Scientist: The target is a bacterial UPF0033 domain-containing protein, and the starting design is a 93-residue minibinder.

Target sequence: MIEKTEQNKIEIDMRGQVCPACLLVAMDHMNKNRAPLQSGAARLCIKTDNREATNTIPITARNMGYSSKVEKKDNFYEICVGIIPPTGSHK

Starting design: SRFIRERIRISPDGILDLYVQVDRVIVVVRLHPRRRTAEPRLNSNSRRARRILDVIARSLLRQWPTASPRRRRELAREGIAGLLPLAEWLLNQ

Folding the sequences together gives this model.
Amino acid sequence: MIEKTEQNKIEIDMRGQVCPACLLVAMDHMNKNRAPLQSGAARLCIKTDNREATNTIPITARNMGYSSKVEKKDNFYEICVGIIPPTGSHK
Amino acid sequence: SRFIRERIRISPDGILDLYVQVDRVIVVVRLHPRRRTAEPRLNSNSRRARRILDVIARSLLRQWPTASPRRRRELAREGIAGLLPLAEWLLNQ
């Protein structure tokens, strides 16, 4: 059952965008995908090279009722919002 | 499906007024470039909506005082684009 229950990943590439565009696009997509994001059927993942977005998007998502996770990749940040299950990456 | 009204006003001294209405929800931001302050206003008691509005207003204020006239027009339209989804989110609560 666990391996058959997969969360759909909605990806948005915002690299090269300056603030406030990353936040605004994230909010628009959170509204448009409310049902699957609230149910946990999907998560919204945003790629950004803007460090400010790693603060503004999680704060906004939390206030909109979502959890979030920020991950630093090699040369960009990935910010995922929705119902994010706890992982072993918690320290 | 919803009533939407948007207004942008930039005064000669650079004060920005952004107004968004979606049905009964009204969201406003005023930016003062010389004082480097923002006056976000919301006709809702939602503390969460106010925190989101504060994030948007601070992001705009970071760029507004030093922005060129062309960049200011872009920021004003981006500000409207941020206030609109906030207003829509409030109506869906």

How does the binder sit?

Colleague: Every structure and outcome here is a computed prediction, untested by experiment. The binder lays two helices against the target. On the first, Arg48 and Arg51 rest on target Asn63, Ile52 and Ile56 meet target Met27, and Arg62 pairs with target Glu52. Binder Gln63, together with Arg71 on the second helix, hydrogen-bonds to the backbone of target Cys19. Further along, binder Glu78 meets target Pro20, Pro85 meets Met27 and Asn31, and Trp89 meets Met64.

Scientist: Would I56S disrupt binding to the target?

Colleague: Yes, predicted binding is badly disrupted. Binder Ile56 lies against target Met27, and with serine there the variant has no reliable placement. A small polar side chain probably cannot replace that hydrophobic packing.

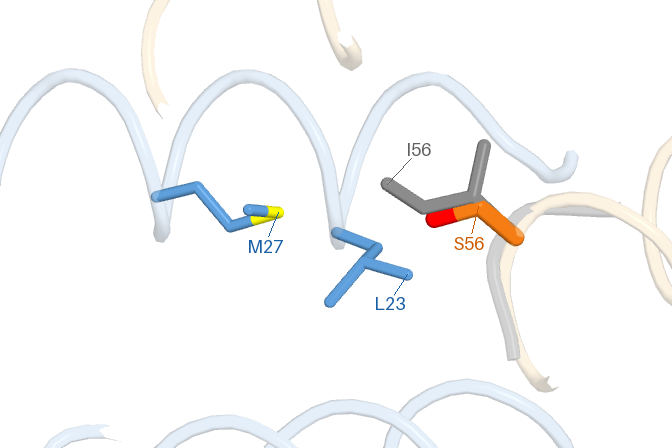
I56S near target Leu23 and Met27, with the variant laid onto the earlier design's pose, the old side chain gray, the new one orange and target residues blue. Each close-up shows one of several predicted models, with close polar atoms joined by dashes; the text counts only contacts that most of the models share.

Scientist: Weaker or stronger: the binder with R48I?

Colleague: Much weaker, by prediction. Binder Arg48 rests against target Asn63, whereas the isoleucine variant finds no convincing pose. A short, branched hydrocarbon may lack the reach and polarity to suit that asparagine.

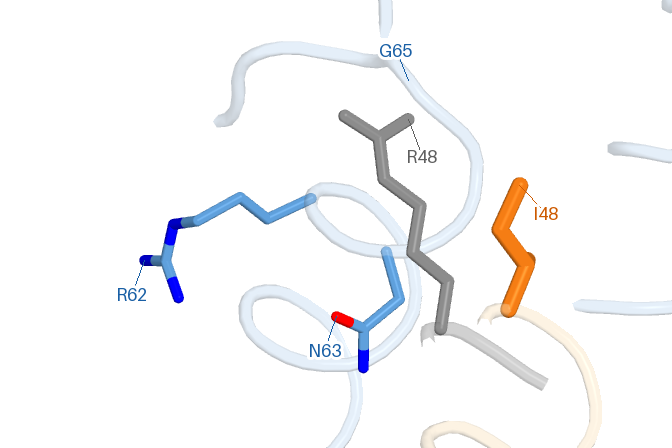
R48I beside target Arg62, Asn63 and Gly65.

Scientist: Would L75M help or hurt the interaction?

Colleague: Neither, really, in the prediction. Leu75, on the binder's second helix, only grazes target Pro20, and methionine makes no consistent contact. There seems to be little to lose in this swap.

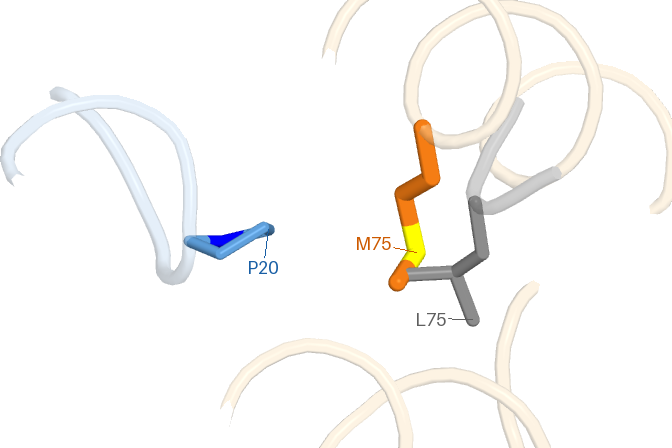
L75M beside target Pro20.

Scientist: Verdict on R62K?

Colleague: Predicted to be neutral. Binder Arg62 lies against target Glu52 and forms a salt bridge with it, and lysine does the same. Either long, positively charged side chain appears to serve.

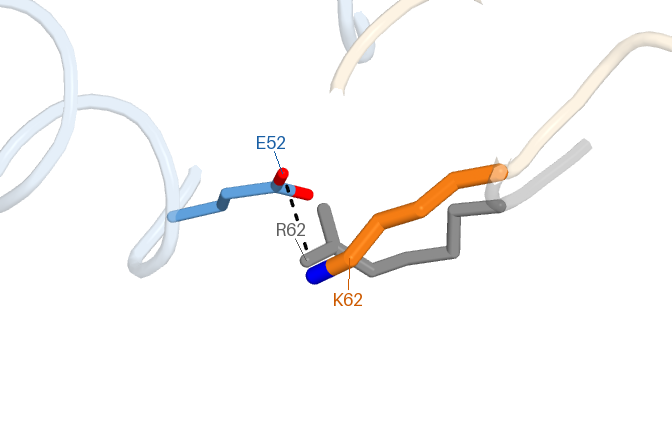
R62K beside target Glu52.

Scientist: Would L60H disrupt binding?

Colleague: No, modelled binding looks undisturbed. Leu60, on the binder's first helix, brushes target Pro20, and histidine settles more fully against it. The added contact brings no clear advantage, so the starting sequence remains the best design so far.

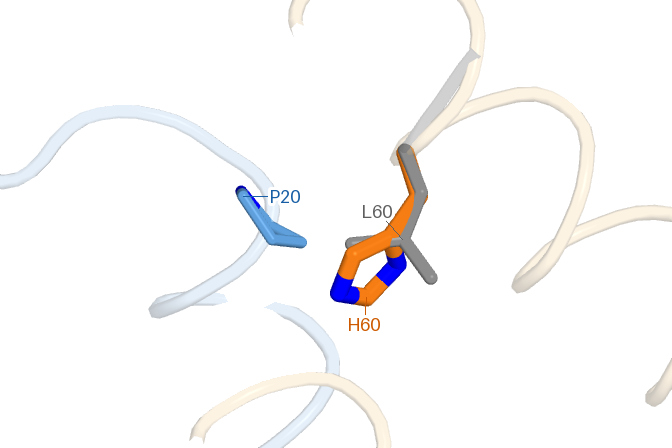
L60H beside target Pro20.

Scientist: Is the binder weaker or stronger with S59G?

Colleague: It is predicted to be far weaker. Binder Ser59 lightly touches target Pro20 and Glu52, while glycine lightly touches Cys19 and Glu52. Such faint contacts don't explain the drop. Glycine's flexibility may unsettle the first helix.

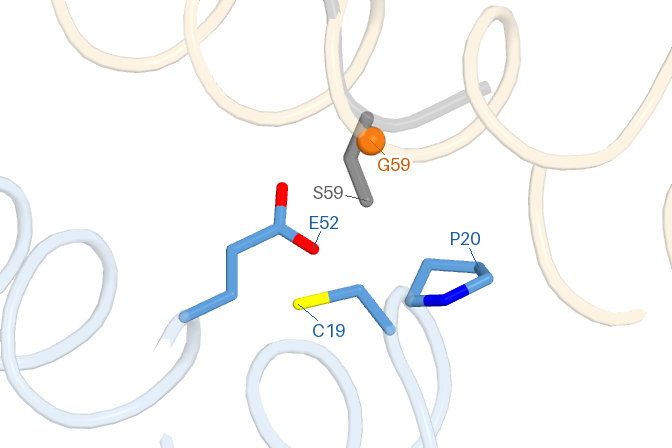
S59G beside target Cys19, Pro20 and Glu52.

Scientist: Does E88D help or hurt?

Colleague: Neither, as modelled. Glu88, on the binder's second helix, just reaches target Asn31, and aspartate skims Asn31 and Arg34. The charge is preserved and the contacts stay marginal, which may be why shortening the side chain matters little.

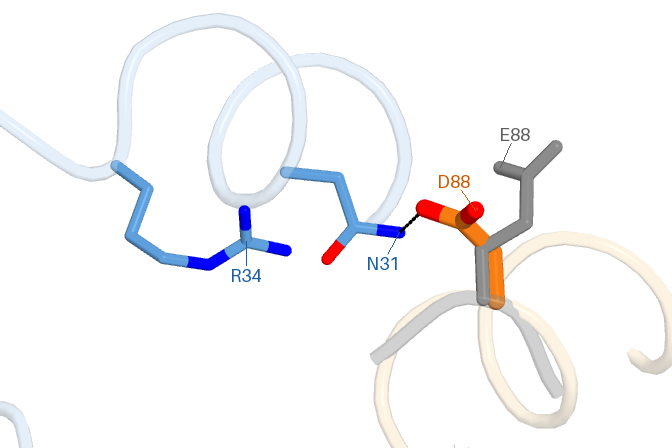
E88D beside target Asn31 and Arg34.

Scientist: What is the verdict on R48H?

Colleague: Strongly detrimental, the prediction says. In place of binder Arg48 lying on target Asn63, we again get an uncertain pose. Histidine is polar, so polarity alone seems insufficient. Both it and isoleucine lack arginine's length and dependable positive charge, and either property could matter.

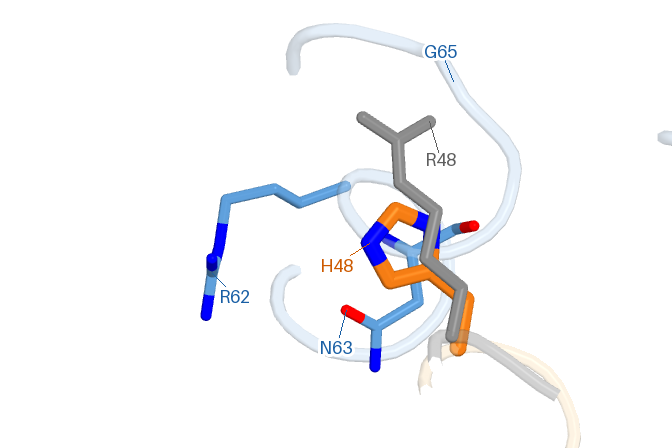
R48H beside target Arg62, Asn63 and Gly65.

Scientist: Would S59N disrupt binding?

Colleague: Yes, severely, in the prediction. Binder Ser59 sits just within reach of target Pro20 and Glu52, and with asparagine the complex no longer has a dependable arrangement. The larger side chain may crowd this spot. Like glycine, asparagine is also a poor helix former.

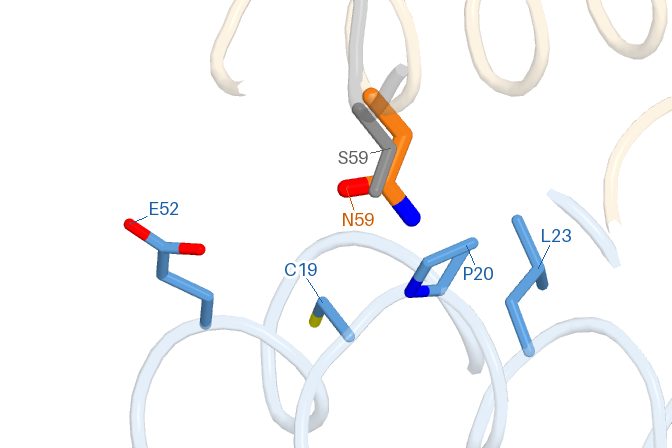
S59N beside target Cys19, Pro20, Leu23 and Glu52.

Scientist: Weaker or stronger with Q63E?

Colleague: Expected to be weaker. Binder Gln63 hydrogen-bonds to the backbone of target Cys19, whereas glutamate only skims Cys19 and Pro20. Glutamate has the same shape but lacks the amide's hydrogen-bond donor, a likely cause. Its negative charge may also be unwelcome near target Glu52.

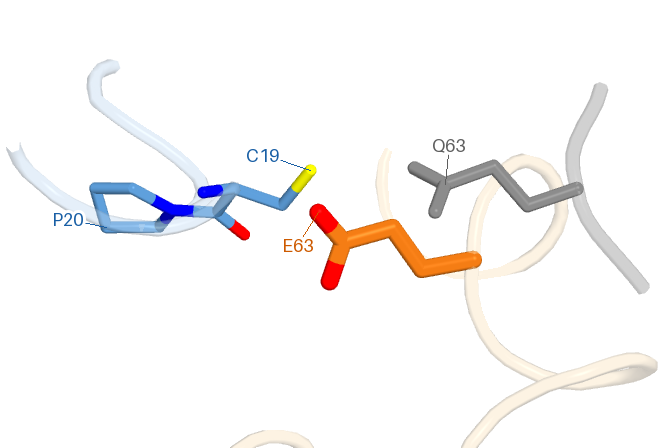
Q63E beside target Cys19 and Pro20.

Scientist: Would W89Y help or hurt the interaction?

Colleague: It hurts the predicted interaction a great deal. Binder Trp89 lies on target Met64, and the tyrosine variant has no well-defined pose. Being aromatic is apparently not enough here, and the methionine may need tryptophan's broader face.

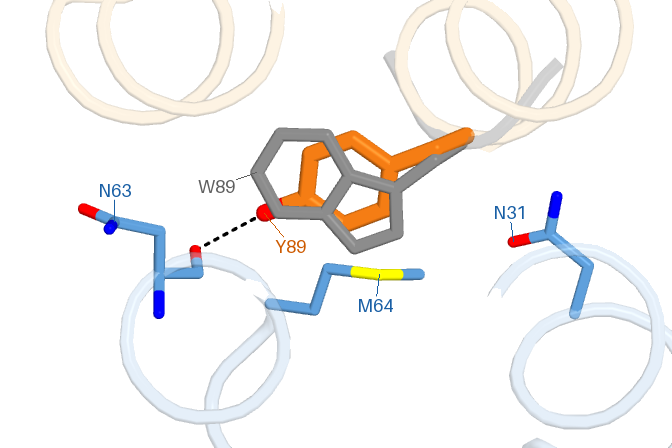
W89Y beside target Asn31, Asn63 and Met64.

Scientist: Verdict on Q63H?

Colleague: Beneficial, by prediction. Binder Gln63 offers a hydrogen bond to the backbone of target Cys19. Histidine instead nestles against Cys19 and Pro20 and hydrogen-bonds to target Glu52. Its ring can both pack and donate a hydrogen bond, which plausibly suits a spot where a proline neighbours an acid. This variant becomes the best design so far, and Q63H carries forward.

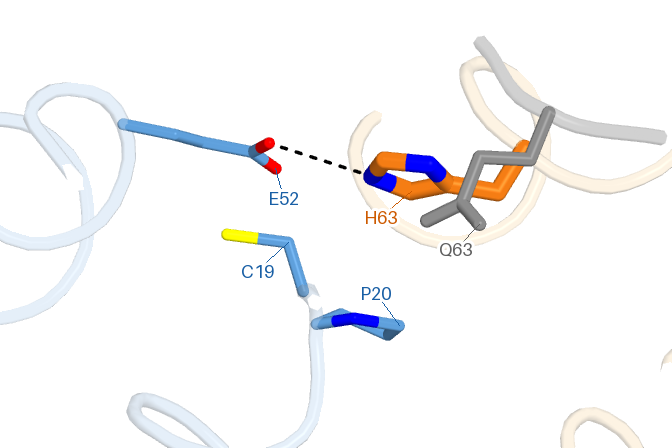
Q63H beside target Cys19, Pro20 and Glu52.

Scientist: On that design, would L75K disrupt binding?

Colleague: Yes, modelled binding falls sharply. Binder Leu75 now sits against target Pro20. Lysine trades that for a hydrogen bond to the backbone of target Cys19, and the pose shifts. Binder Arg71 loses its own bond to that backbone, while His63 loses its packing on Cys19 and its bond to Glu52. The lysine may be competing with Arg71, gaining a hydrogen bond at the expense of the surrounding network.

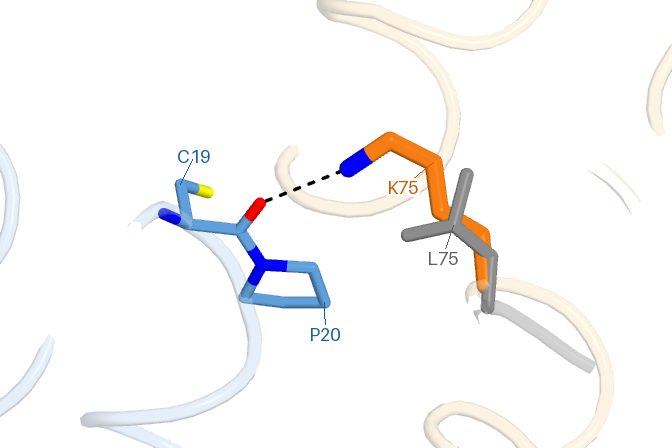
L75K beside target Cys19 and Pro20.

Scientist: Weaker or stronger: the binder with L75F?

Colleague: Neither, the prediction suggests. Phenylalanine covers target Pro20 as leucine does, although binder Glu78 loses contact with target Leu24. Taken with methionine and lysine, this suggests that the position tolerates different hydrophobic shapes better than a positive charge. Leucine stays.

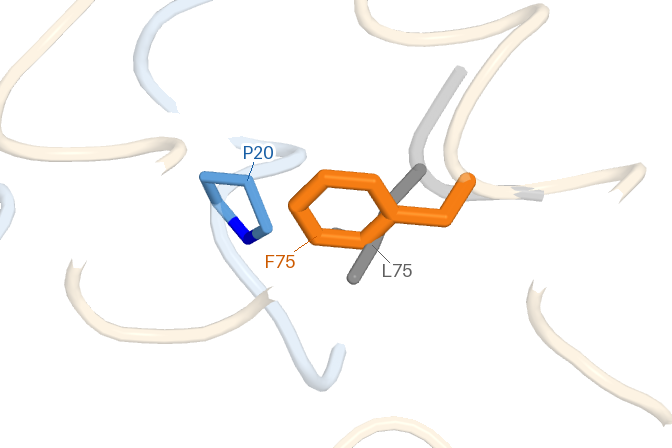
L75F beside target Pro20.

Scientist: Would G82L help or hurt?

Colleague: It helps the predicted interaction. Gly82, on the binder's second helix, has no side chain and hardly reaches target Leu24 and Met27. Leucine packs against target Pro20, Leu23 and Leu24. Binder Glu78 also gains contact with Pro20, and Ala81 with Leu24, though Ile52 loses Met27. Leucine probably fills vacant space over a hydrophobic patch, and it may steady the helix too. The best design so far now carries Q63H and G82L.

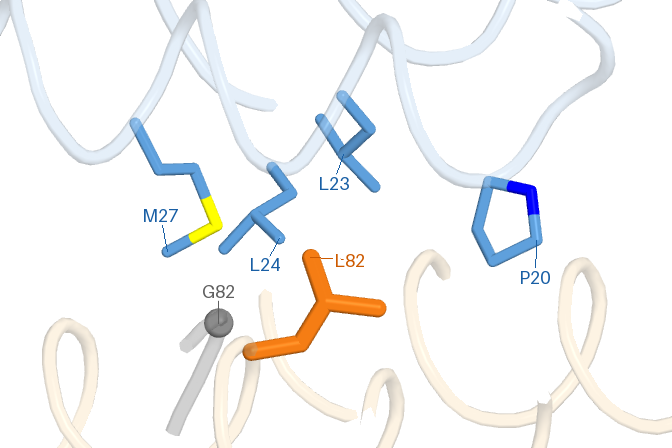
G82L beside target Pro20, Leu23, Leu24 and Met27.

Scientist: And the verdict on S59A?

Colleague: Neutral, as computed. In this design binder Ser59 hydrogen-bonds to target Glu52, while alanine just brushes Pro20 and Glu52, so that bond looks dispensable. Glycine and asparagine belong to an earlier background, but together the variants suggest a need for a small side chain that keeps the helix intact. Serine stays.

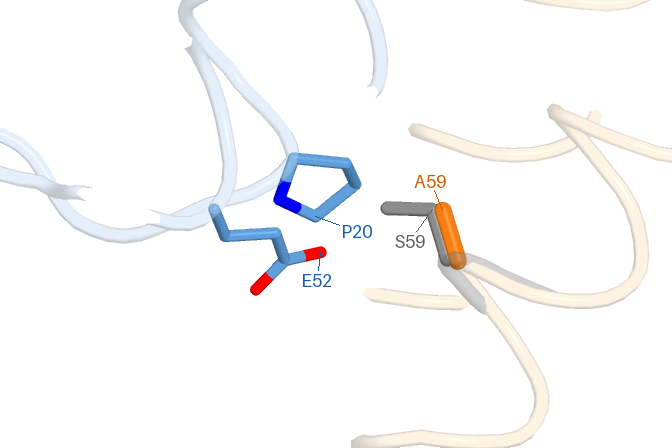
S59A beside target Pro20 and Glu52.

Scientist: Would P85L disrupt binding to the target?

Colleague: No, it enhances predicted binding. Binder Pro85 lies on target Met27 and makes a backbone hydrogen bond to target Asn31. Leucine keeps both and extends to target Asp28. Binder Ile52 regains Met27, and Glu78 picks up target Ala21. The gain could come from leucine's longer reach, from removing a proline that strains the second helix, or from both. P85L joins Q63H and G82L in the best design so far.

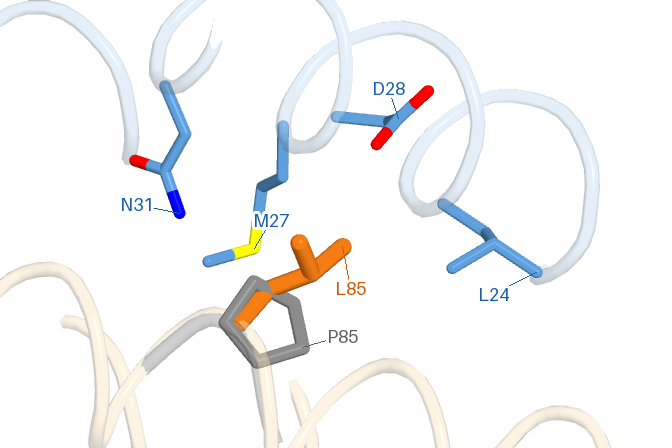
P85L beside target Leu24, Met27, Asp28 and Asn31.

Scientist: Weaker or stronger with I52L?

Colleague: Neither, by prediction. Binder Ile52 touches target Met27, Thr60 and Asn63, and leucine exchanges Met27 for Met64. Binder His63 gains packing on target Pro20, but Glu78 loses it, and Val55 comes away from target Thr56 and Ile59. The contacts seem to be redistributed without a net benefit, so isoleucine stays.

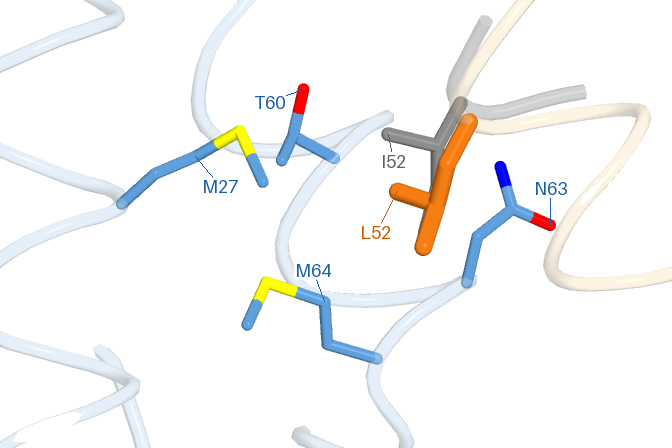
I52L beside target Met27, Thr60, Asn63 and Met64.

Scientist: Would A81L help or hurt the interaction?

Colleague: Neither, really, as modelled. Binder Ala81 already rests on target Leu24. Leucine reaches no new partner, and binder Glu78 loses target Ala21. Extra bulk seems to add little where a small side chain already makes the contact.

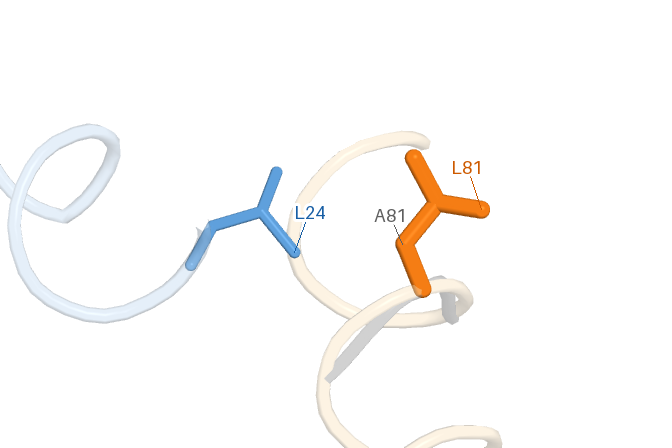
A81L beside target Leu24.

Scientist: Which design is best overall?

Colleague: The one combining Q63H, G82L and P85L. It has a confidently modelled interface and is predicted to bind far better than the start.

Final design: SRFIRERIRISPDGILDLYVQVDRVIVVVRLHPRRRTAEPRLNSNSRRARRILDVIARSLLRHWPTASPRRRRELAREGIALLLLLAEWLLNQ

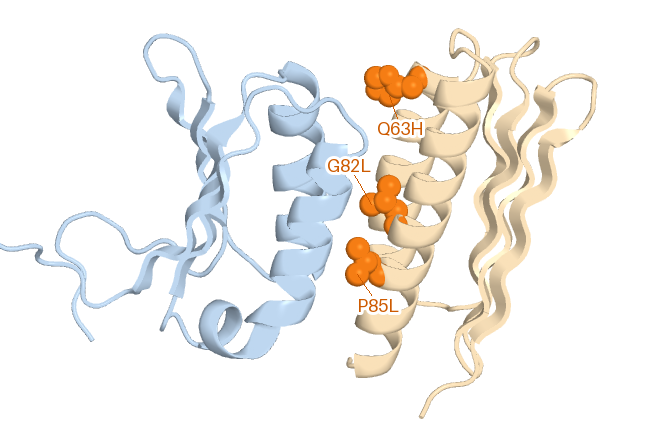
The whole final complex, with the target pale blue, the binder pale orange and the side chains that differ from the start as orange spheres.

Scientist: So what does this target want from a binder?

Colleague: The predictions favor hydrophobic cover over target Pro20, Leu23, Leu24 and Met27. That means leucines at binder positions 82 and 85, isoleucine kept at 56, isoleucine or leucine at 52, and a nonpolar side chain at 75. Alanine suffices at 81. They also favor keeping binder Trp89 on target Met64 and binder Arg48 on target Asn63.

Around target Cys19 and Glu52, they favor hydrogen-bond donors and positive charge in particular places. Binder His63 bonds to both residues in the final design, Arg71 holds the Cys19 backbone, and arginine or lysine at 62 pairs with Glu52. Binder position 59 does best with serine or alanine.

The binder changes they disfavor are serine at 56, isoleucine or histidine at 48, tyrosine at 89, glycine or asparagine at 59, an acid at 63 and lysine at 75. Overall, they favor filling open hydrophobic space with helix-friendly side chains while preserving the polar network beside it.